# Fitting a minibinder to a PilZ domain protein

A proline set within a strand, where prolines are uncommon, marks this site on a PilZ domain-containing protein from Thiocystis.

Target sequence: MDHRLGQRVDITLPVRLRFQDQTNHSGFTVNVGRGGMFVETRAPVPAHGCVEVQIALDLSAGGQDILLSAFVVHRFGSGLGLMFRDLDASNGQMIENLLIQFG

Starting minibinder, 79 residues long: MELKEFDSFDDVIKYVKERIEKNPEVKQIKASGDEEEGRLTIIIQGSGKKLLEEAKKIDKEIKKKFKNVKFKMSVLPLN

Computed backbone of the complex, before any changes:
């Protein structure tokens, strides 16, 4: 398993995005990597690029939510590319566990 | 003893609904996924910590009963 920048695992998990205008939008992950993820969502591109992301883990993996900040860096088709902002050690470990489990 | 009547994703959906729809925090149980793997998303209002614990127990039970059905299950809170 590589730790290279750009390595992504294909995984579908429910997500909730909270924009700075306090609106909430649902979607699903398409892929996740150490530095970001791509989510499928009907949400528009937010006016302010920083969003709060809640990722719901599978119940077989404990069912805990990962709550983190991200920047919207692009839109492609029906999805948004997100770059993680300042992962703390706990969230970093949770992301790493996903990459190990699904990589 | 394992019963073989439960061998489709629709059966999984019915079982989950019967076990948890009565819980007032449950707002919706959505089914999605593709022909290879189904997905159930349990949408709740509130924090749902107790419901999360119950859902984890149900997930384990279902995986024992429906060994031939490939699926995943998650809980997603609404604001």
């Amino acid at each position: 398993m590589d730790h290279r920048l750009g390595q992504r695992v294909d995984i579908t998990l429910p997500v909730r995005l909270r924009f700075q205008d306090q609106t909430n939008h649902s979607g699903f992950t398409v892929n996740v990597g150490r530095g970001g993820m791509f989510v499928e969502t009907r949400a528009p591109v937010p006016a302010h690029g920083c969003v709060e992301v809640q990722i719901a883990l599978d119940l077989s993996a404990g069912g805990q939510d990962i709550l983190l900040s991200a920047f919207v860096v692009h839109r492609f088709g029906s999805g948004l590319g997100l770059m993680f902002r300042d992962l703390d050690a706990s969230n970093g470990q949770m992301i790493e566990n996903l990459l190990i489990q699904f990589g | 003893m394992e019963l073989k009547e439960f061998d489709s994703f629709d059966d999984v959906i019915k079982y989950v609904k019967e076990r948890i729809e009565k819980n007032p925090e449950v707002k919706q149980i959505k089914a999605s996924g593709d022909e290879e793997e189904g997905r159930l998303t349990i949408i709740i209002q509130g924090s749902g910590k107790k419901l999360l614990e119950e859902a984890k127990k149900i997930d384990k039970e279902i995986k024992k009963k429906f060994k031939n059905v490939k699926f995943k299950m998650s809980v997603l809170p609404l604001n």

Every structure and binding outcome here is an in silico prediction, based on a model's assessment of the interface rather than on measurement. Mutations always refer to the binder, and each variant is built from and compared with the running best. At first that is the starting design, which cannot be placed on the target with confidence.

## The binder's second helix and its strands

What do K56R and D59Q in the second helix do together with V75I and L76F in the third strand?

The variant ranks lower and is dropped. It removes a negative charge and enlarges two hydrophobic side chains, but neither design docks reliably, so contacts cannot explain the result.

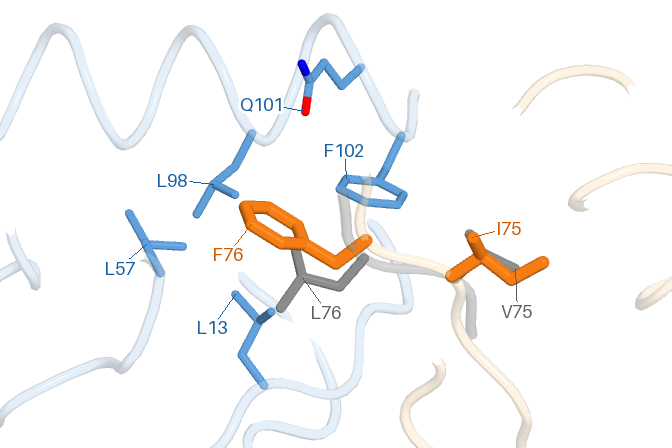
L76F and V75I, with old side chains in gray, new ones in orange, and target Leu13, Leu57 and Phe102 in blue. Each close-up shows one of several predicted models, with close polar atoms joined by dashes; the description keeps to bonds found in a majority of the models.

How does isoleucine fare in the second helix and third strand, as L52I and M73I?

Predicted affinity falls. Both positions stay hydrophobic while branching closer to the backbone, and there is still no dependable interface to interpret.

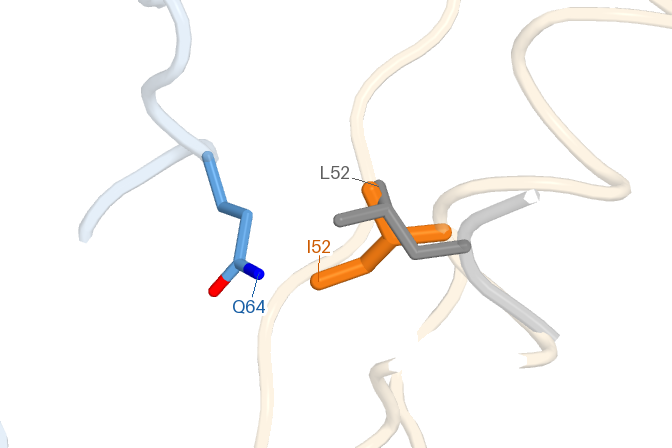
L52I beside target Gln64.

What about A55V in the helix with K72A in the third strand?

This is a poorer predicted binder. The helix gains bulk and the strand loses a positive charge, while placement on the target remains uncertain.

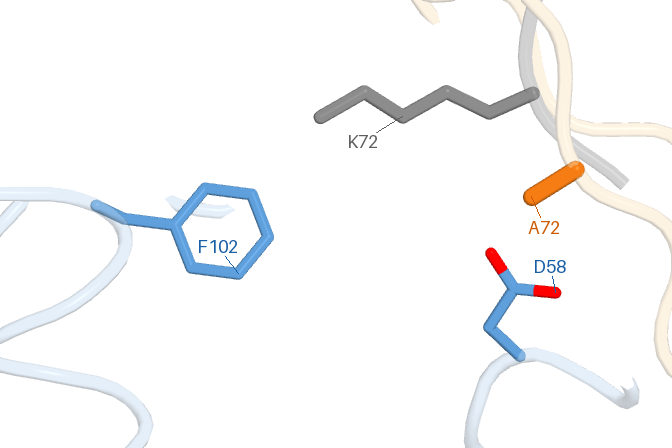
K72A with target Asp58 and Phe102.

What happens with R39F in the second strand, K56E in the helix, M73Y in the third strand and N79R at the tail?

The calculation disfavors the combination, so the starting design stays. The added aromatic rings and rearranged charges yield no convincing complex from which to read a cause.

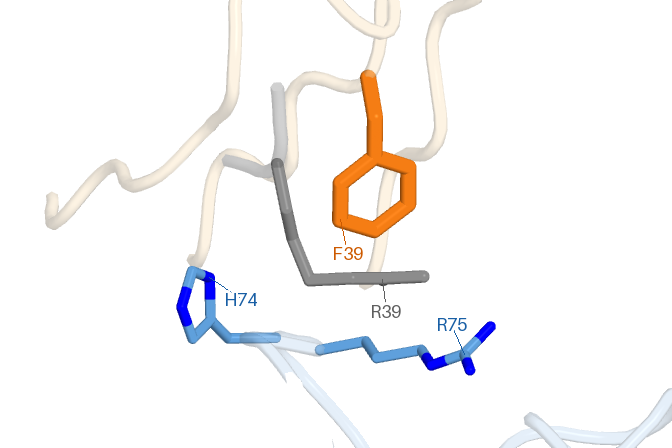
R39F near target His74 and Arg75.

How does S74Y in the third strand perform with N79D at the tail?

It ranks higher and becomes the running best. The binder now has a defined position, with its Tyr74 lying against target Leu13, Pro14, Ala56, Leu57 and Asp58, and its Asp79 just grazing target Arg18 and Asn24. A tyrosine ring plausibly covers this largely nonpolar patch as a small serine could not, although the two mutations are not tested separately.

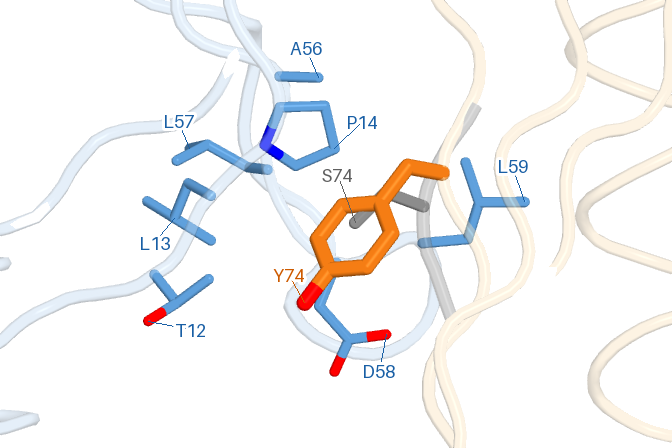
S74Y among target Leu13, Pro14, Ala56, Leu57 and Asp58.

## Around target Ser60 and the target's strands

What follows from D59N alone, in the second helix?

Predicted affinity rises, and the mutation is kept. Binder Asp59 rests on target Leu59 but brings its negative charge close to target Asp58. The neutral asparagine retains the leucine contact and hydrogen-bonds to target Ser60, suggesting that a repulsion is exchanged for a well-fitted polar interaction. Elsewhere, binder Leu78 gains a backbone hydrogen bond to target Asn24.

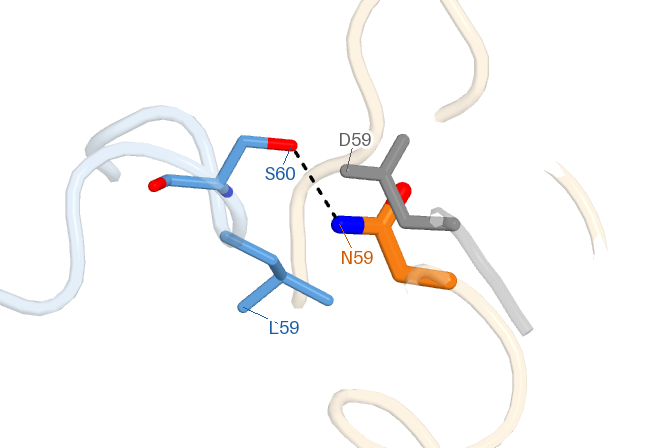
D59N next to target Leu59 and Ser60.

What if N59M is paired with L78S, at the end of the third strand?

The variant ranks far lower and has no reliable placement. Methionine lacks the amide that bonds to target Ser60, and serine offers much less surface than the leucine lying along target Arg16, Asn24, His25 and Ser26. Either loss could matter.

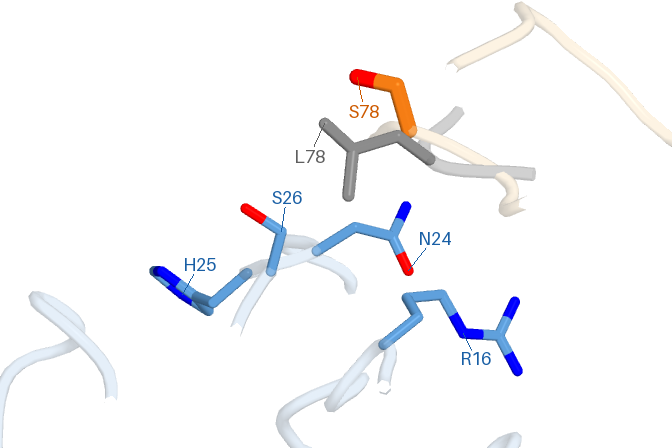
L78S with target Arg16, Asn24, His25 and Ser26.

How do R39Q and L76T in the strands combine with N59T and K63R in the helix?

They underperform badly in silico, leaving the binding mode uncertain. Binder Arg39 only brushes target Thr12 and Phe28, as binder Lys63 does target Ser60. Likelier costs are replacing the asparagine and putting a small, polar threonine where binder Leu76 meets target Val15 and Arg16, but neither is isolated.

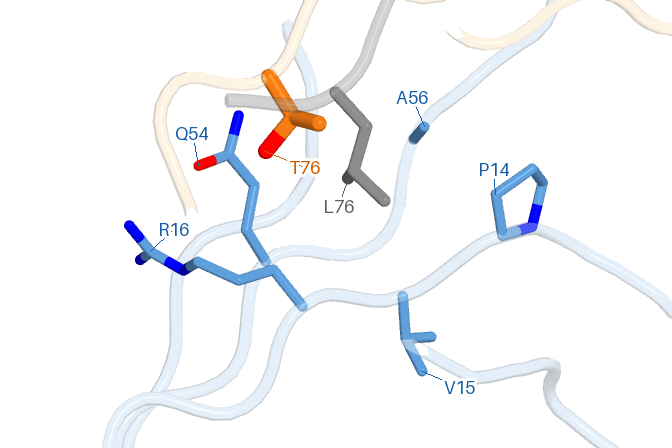
L76T near target Pro14, Val15 and Arg16.

What comes of R39K and K63L with the third-strand mutations P77Q and L78E?

Predicted affinity falls sharply, and no clear complex remains. Besides altering two light contacts, the variant gives up a rigid proline against target Gln54 and swaps binder Leu78 for an acid. Glutamate might seem a natural partner for target Arg16, but nothing here supports that pairing.

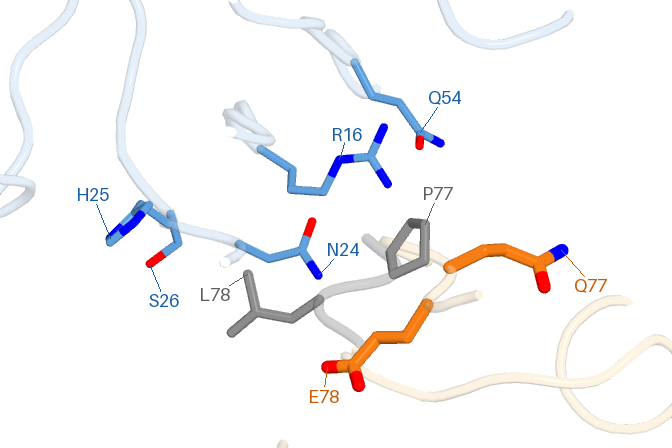
L78E and P77Q with target Arg16, Asn24, Ser26 and Gln54.

Where does R39Q with N59F rank?

Far lower, without a trustworthy position on the target. Phenylalanine could in principle lie against target Leu59, but it is bulky and its ring cannot replace the hydrogen bond to target Ser60. The change at the light contact with target Thr12 and Phe28 may also contribute.

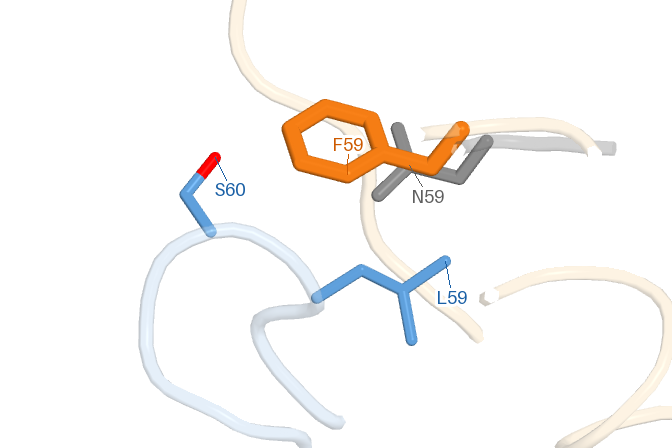
N59F beside target Leu59 and Ser60.

## The binder's sheet, helix and tail

What does T41A do by itself in the second strand?

It makes a much poorer predicted binder that no longer docks convincingly. Binder Thr41 sits against target Pro14, and alanine is probably too short to preserve that fit.

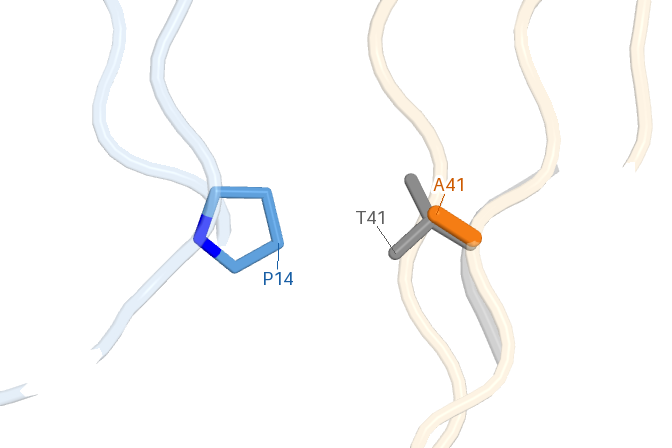
T41A beside target Pro14.

What is the effect of Q28E in the first strand with I62V in the second helix?

The pair is favored by the calculation and carried forward. Neither position touches the target consistently, before or after, and binder Leu78 even loses its backbone hydrogen bond to target Asn24. The contacts do not explain this gain.

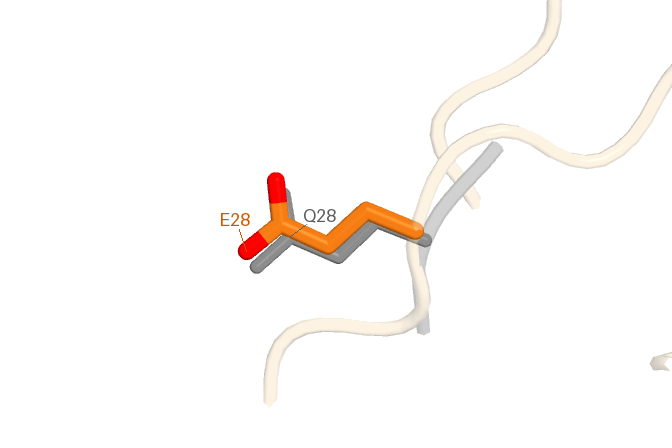
Q28E, with no target residue near enough to be drawn.

How does the design respond to L76A in the third strand and D79Y at the tail?

Its predicted affinity drops steeply, and its placement becomes doubtful. Alanine has little of the leucine's reach toward target Val15 and Arg16, while a large ring replaces the aspartate that now touches and hydrogen-bonds to target Asn24. The two effects cannot be separated.

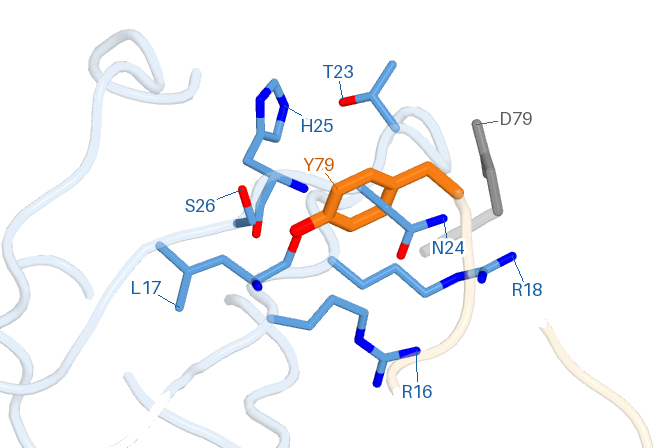
D79Y near target Arg16, Arg18 and Asn24.

What about N59F together with Y74R, V75L and L78I along the third strand?

This variant is strongly disfavored by the calculation, with no settled interface. It removes the amide facing target Ser60 and puts a flexible, charged side chain in place of the ring on the patch around target Pro14. Those changes look more disruptive than reshaping the hydrophobic contacts with target Leu59 and Arg16, though any could contribute.

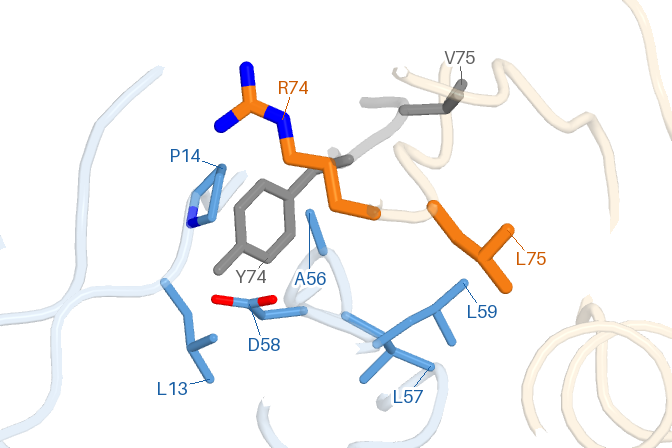
Y74R and V75L with target Leu13, Pro14, Asp58 and Leu59.

What does V75A do alone in the third strand?

It ranks far lower and is set aside. Binder Val75 touches target Leu59, and trimming it may weaken that contact in this particular sequence, but the variant gives no reliable structure to confirm this.

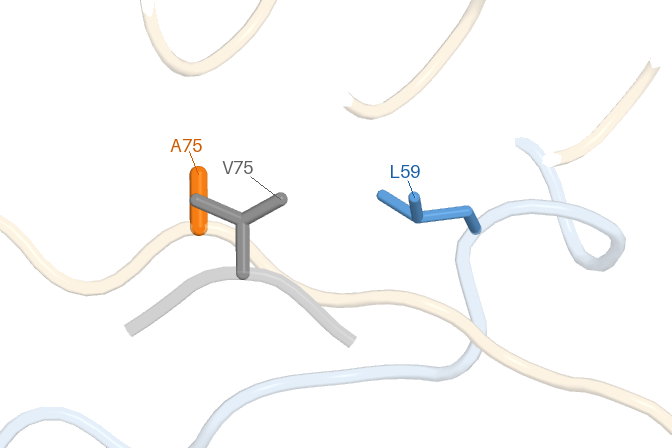
V75A next to target Leu59.

And V75A with S32Q, R39Q and K72R, spread across the three strands?

This combination outperforms the running best by a wide margin in silico and replaces it. Binder Gln32 reaches target Phe28, where serine had no steady contact, and binder Lys30 and Thr41 also meet that ring. Binder Gln39 keeps arginine's contact with target Thr12 and adds a hydrogen bond to its backbone. Binder Arg72 stays against target Asp58, like the lysine, and extends to target Phe102.

Binder Ala75 still touches target Leu59, while binder Pro77 and Leu78 let go of target Gln54 and Asn24, respectively. Since V75A alone is costly, the other mutations appear to compensate as a group, perhaps by engaging the two aromatic rings.

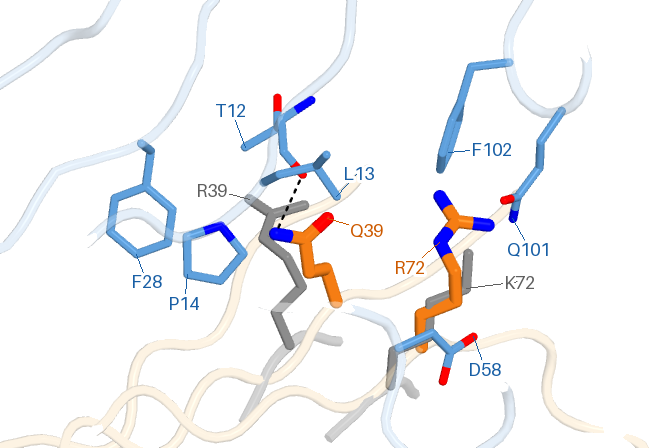
R39Q and K72R with target Thr12, Phe28, Asp58 and Phe102.

What happens when the third strand takes R72Q and L76A?

The result is a far poorer predicted binder with no dependable placement. Glutamine removes the positive charge beside target Asp58 and Phe102, and alanine shortens a leucine that now spans target Pro14, Val15, Arg16 and Ser26. Both variants containing L76A rank far lower, which points to the leucine without isolating it.

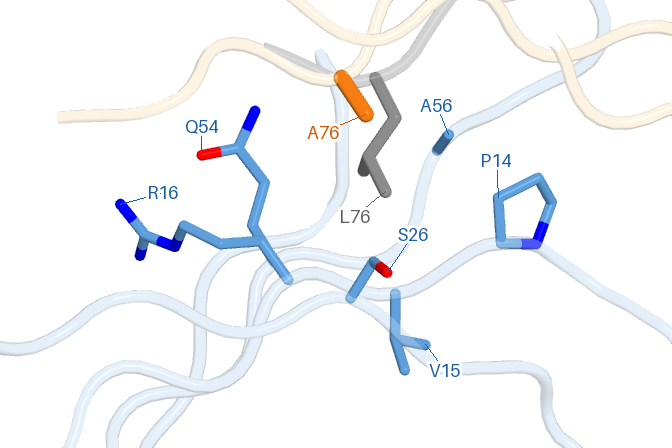
L76A among target Pro14, Val15, Arg16 and Ser26.

How does Q39I in the second strand fare with A75V, L76V and L78F in the third?

Predicted affinity falls a long way, and the modelled complex becomes unreliable. Isoleucine's side chain cannot hydrogen-bond to target Thr12, and the other mutations resize side chains facing target Leu59, Val15, Arg16 and Ser26. Hydrophobic character alone seems insufficient here.

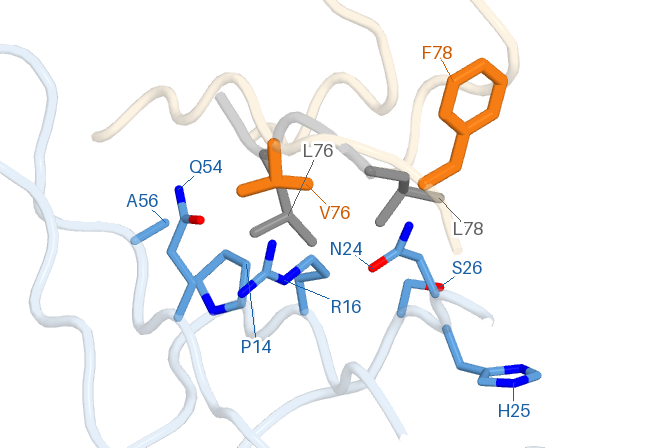
L76V and L78F with target Pro14, Arg16 and Ser26.

## The whole interface

The overall best design carries Q28E, S32Q, R39Q, D59N, I62V, K72R, S74Y, V75A and N79D, and is a far better predicted binder than the start.

Its sequence: MELKEFDSFDDVIKYVKERIEKNPEVKEIKAQGDEEEGQLTIIIQGSGKKLLEEAKKINKEVKKKFKNVKFRMYALPLD

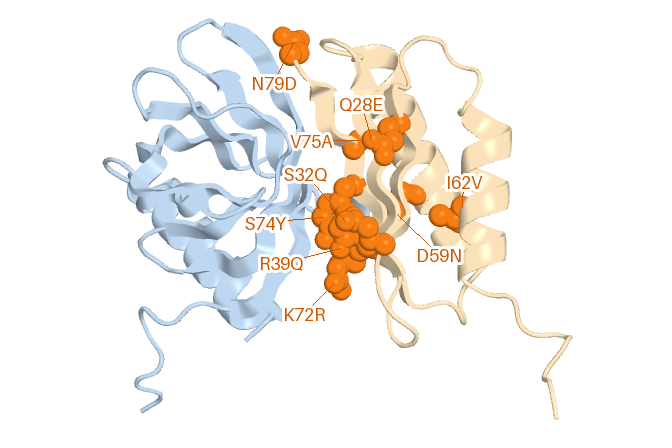
The final complex, with the target in pale blue, the binder in pale orange and side chains that differ from the start as orange spheres.

The predictions favor an interface built on the binder's third strand. There, Tyr74 covers the patch around target Pro14, leucines at 76 and 78 lie over target Arg16 and Ser26, and the long, positive Arg72 meets target Asp58 and Phe102. Binder Met73 and Ala75 touch target Leu59, with the methionine adding a hydrogen bond between the backbones.

Around that strand, the calculation prefers polar side chains. Binder Asn59 bonds to target Ser60, binder Gln39 bonds to the backbone of target Thr12, and binder Thr41 spans target Pro14 and Phe28. The longer binder residues Lys30 and Gln32 also reach that phenylalanine, and the tail's Asp79 makes a backbone hydrogen bond to target Arg18.

The predictions argue most directly against aspartate at binder position 59 and alanine at 41, and they accept alanine at 75 only alongside other strand mutations. Less certainly, because the mutations come in groups, they disfavor replacing the binder's Asn59, Tyr74, Leu76 or Leu78.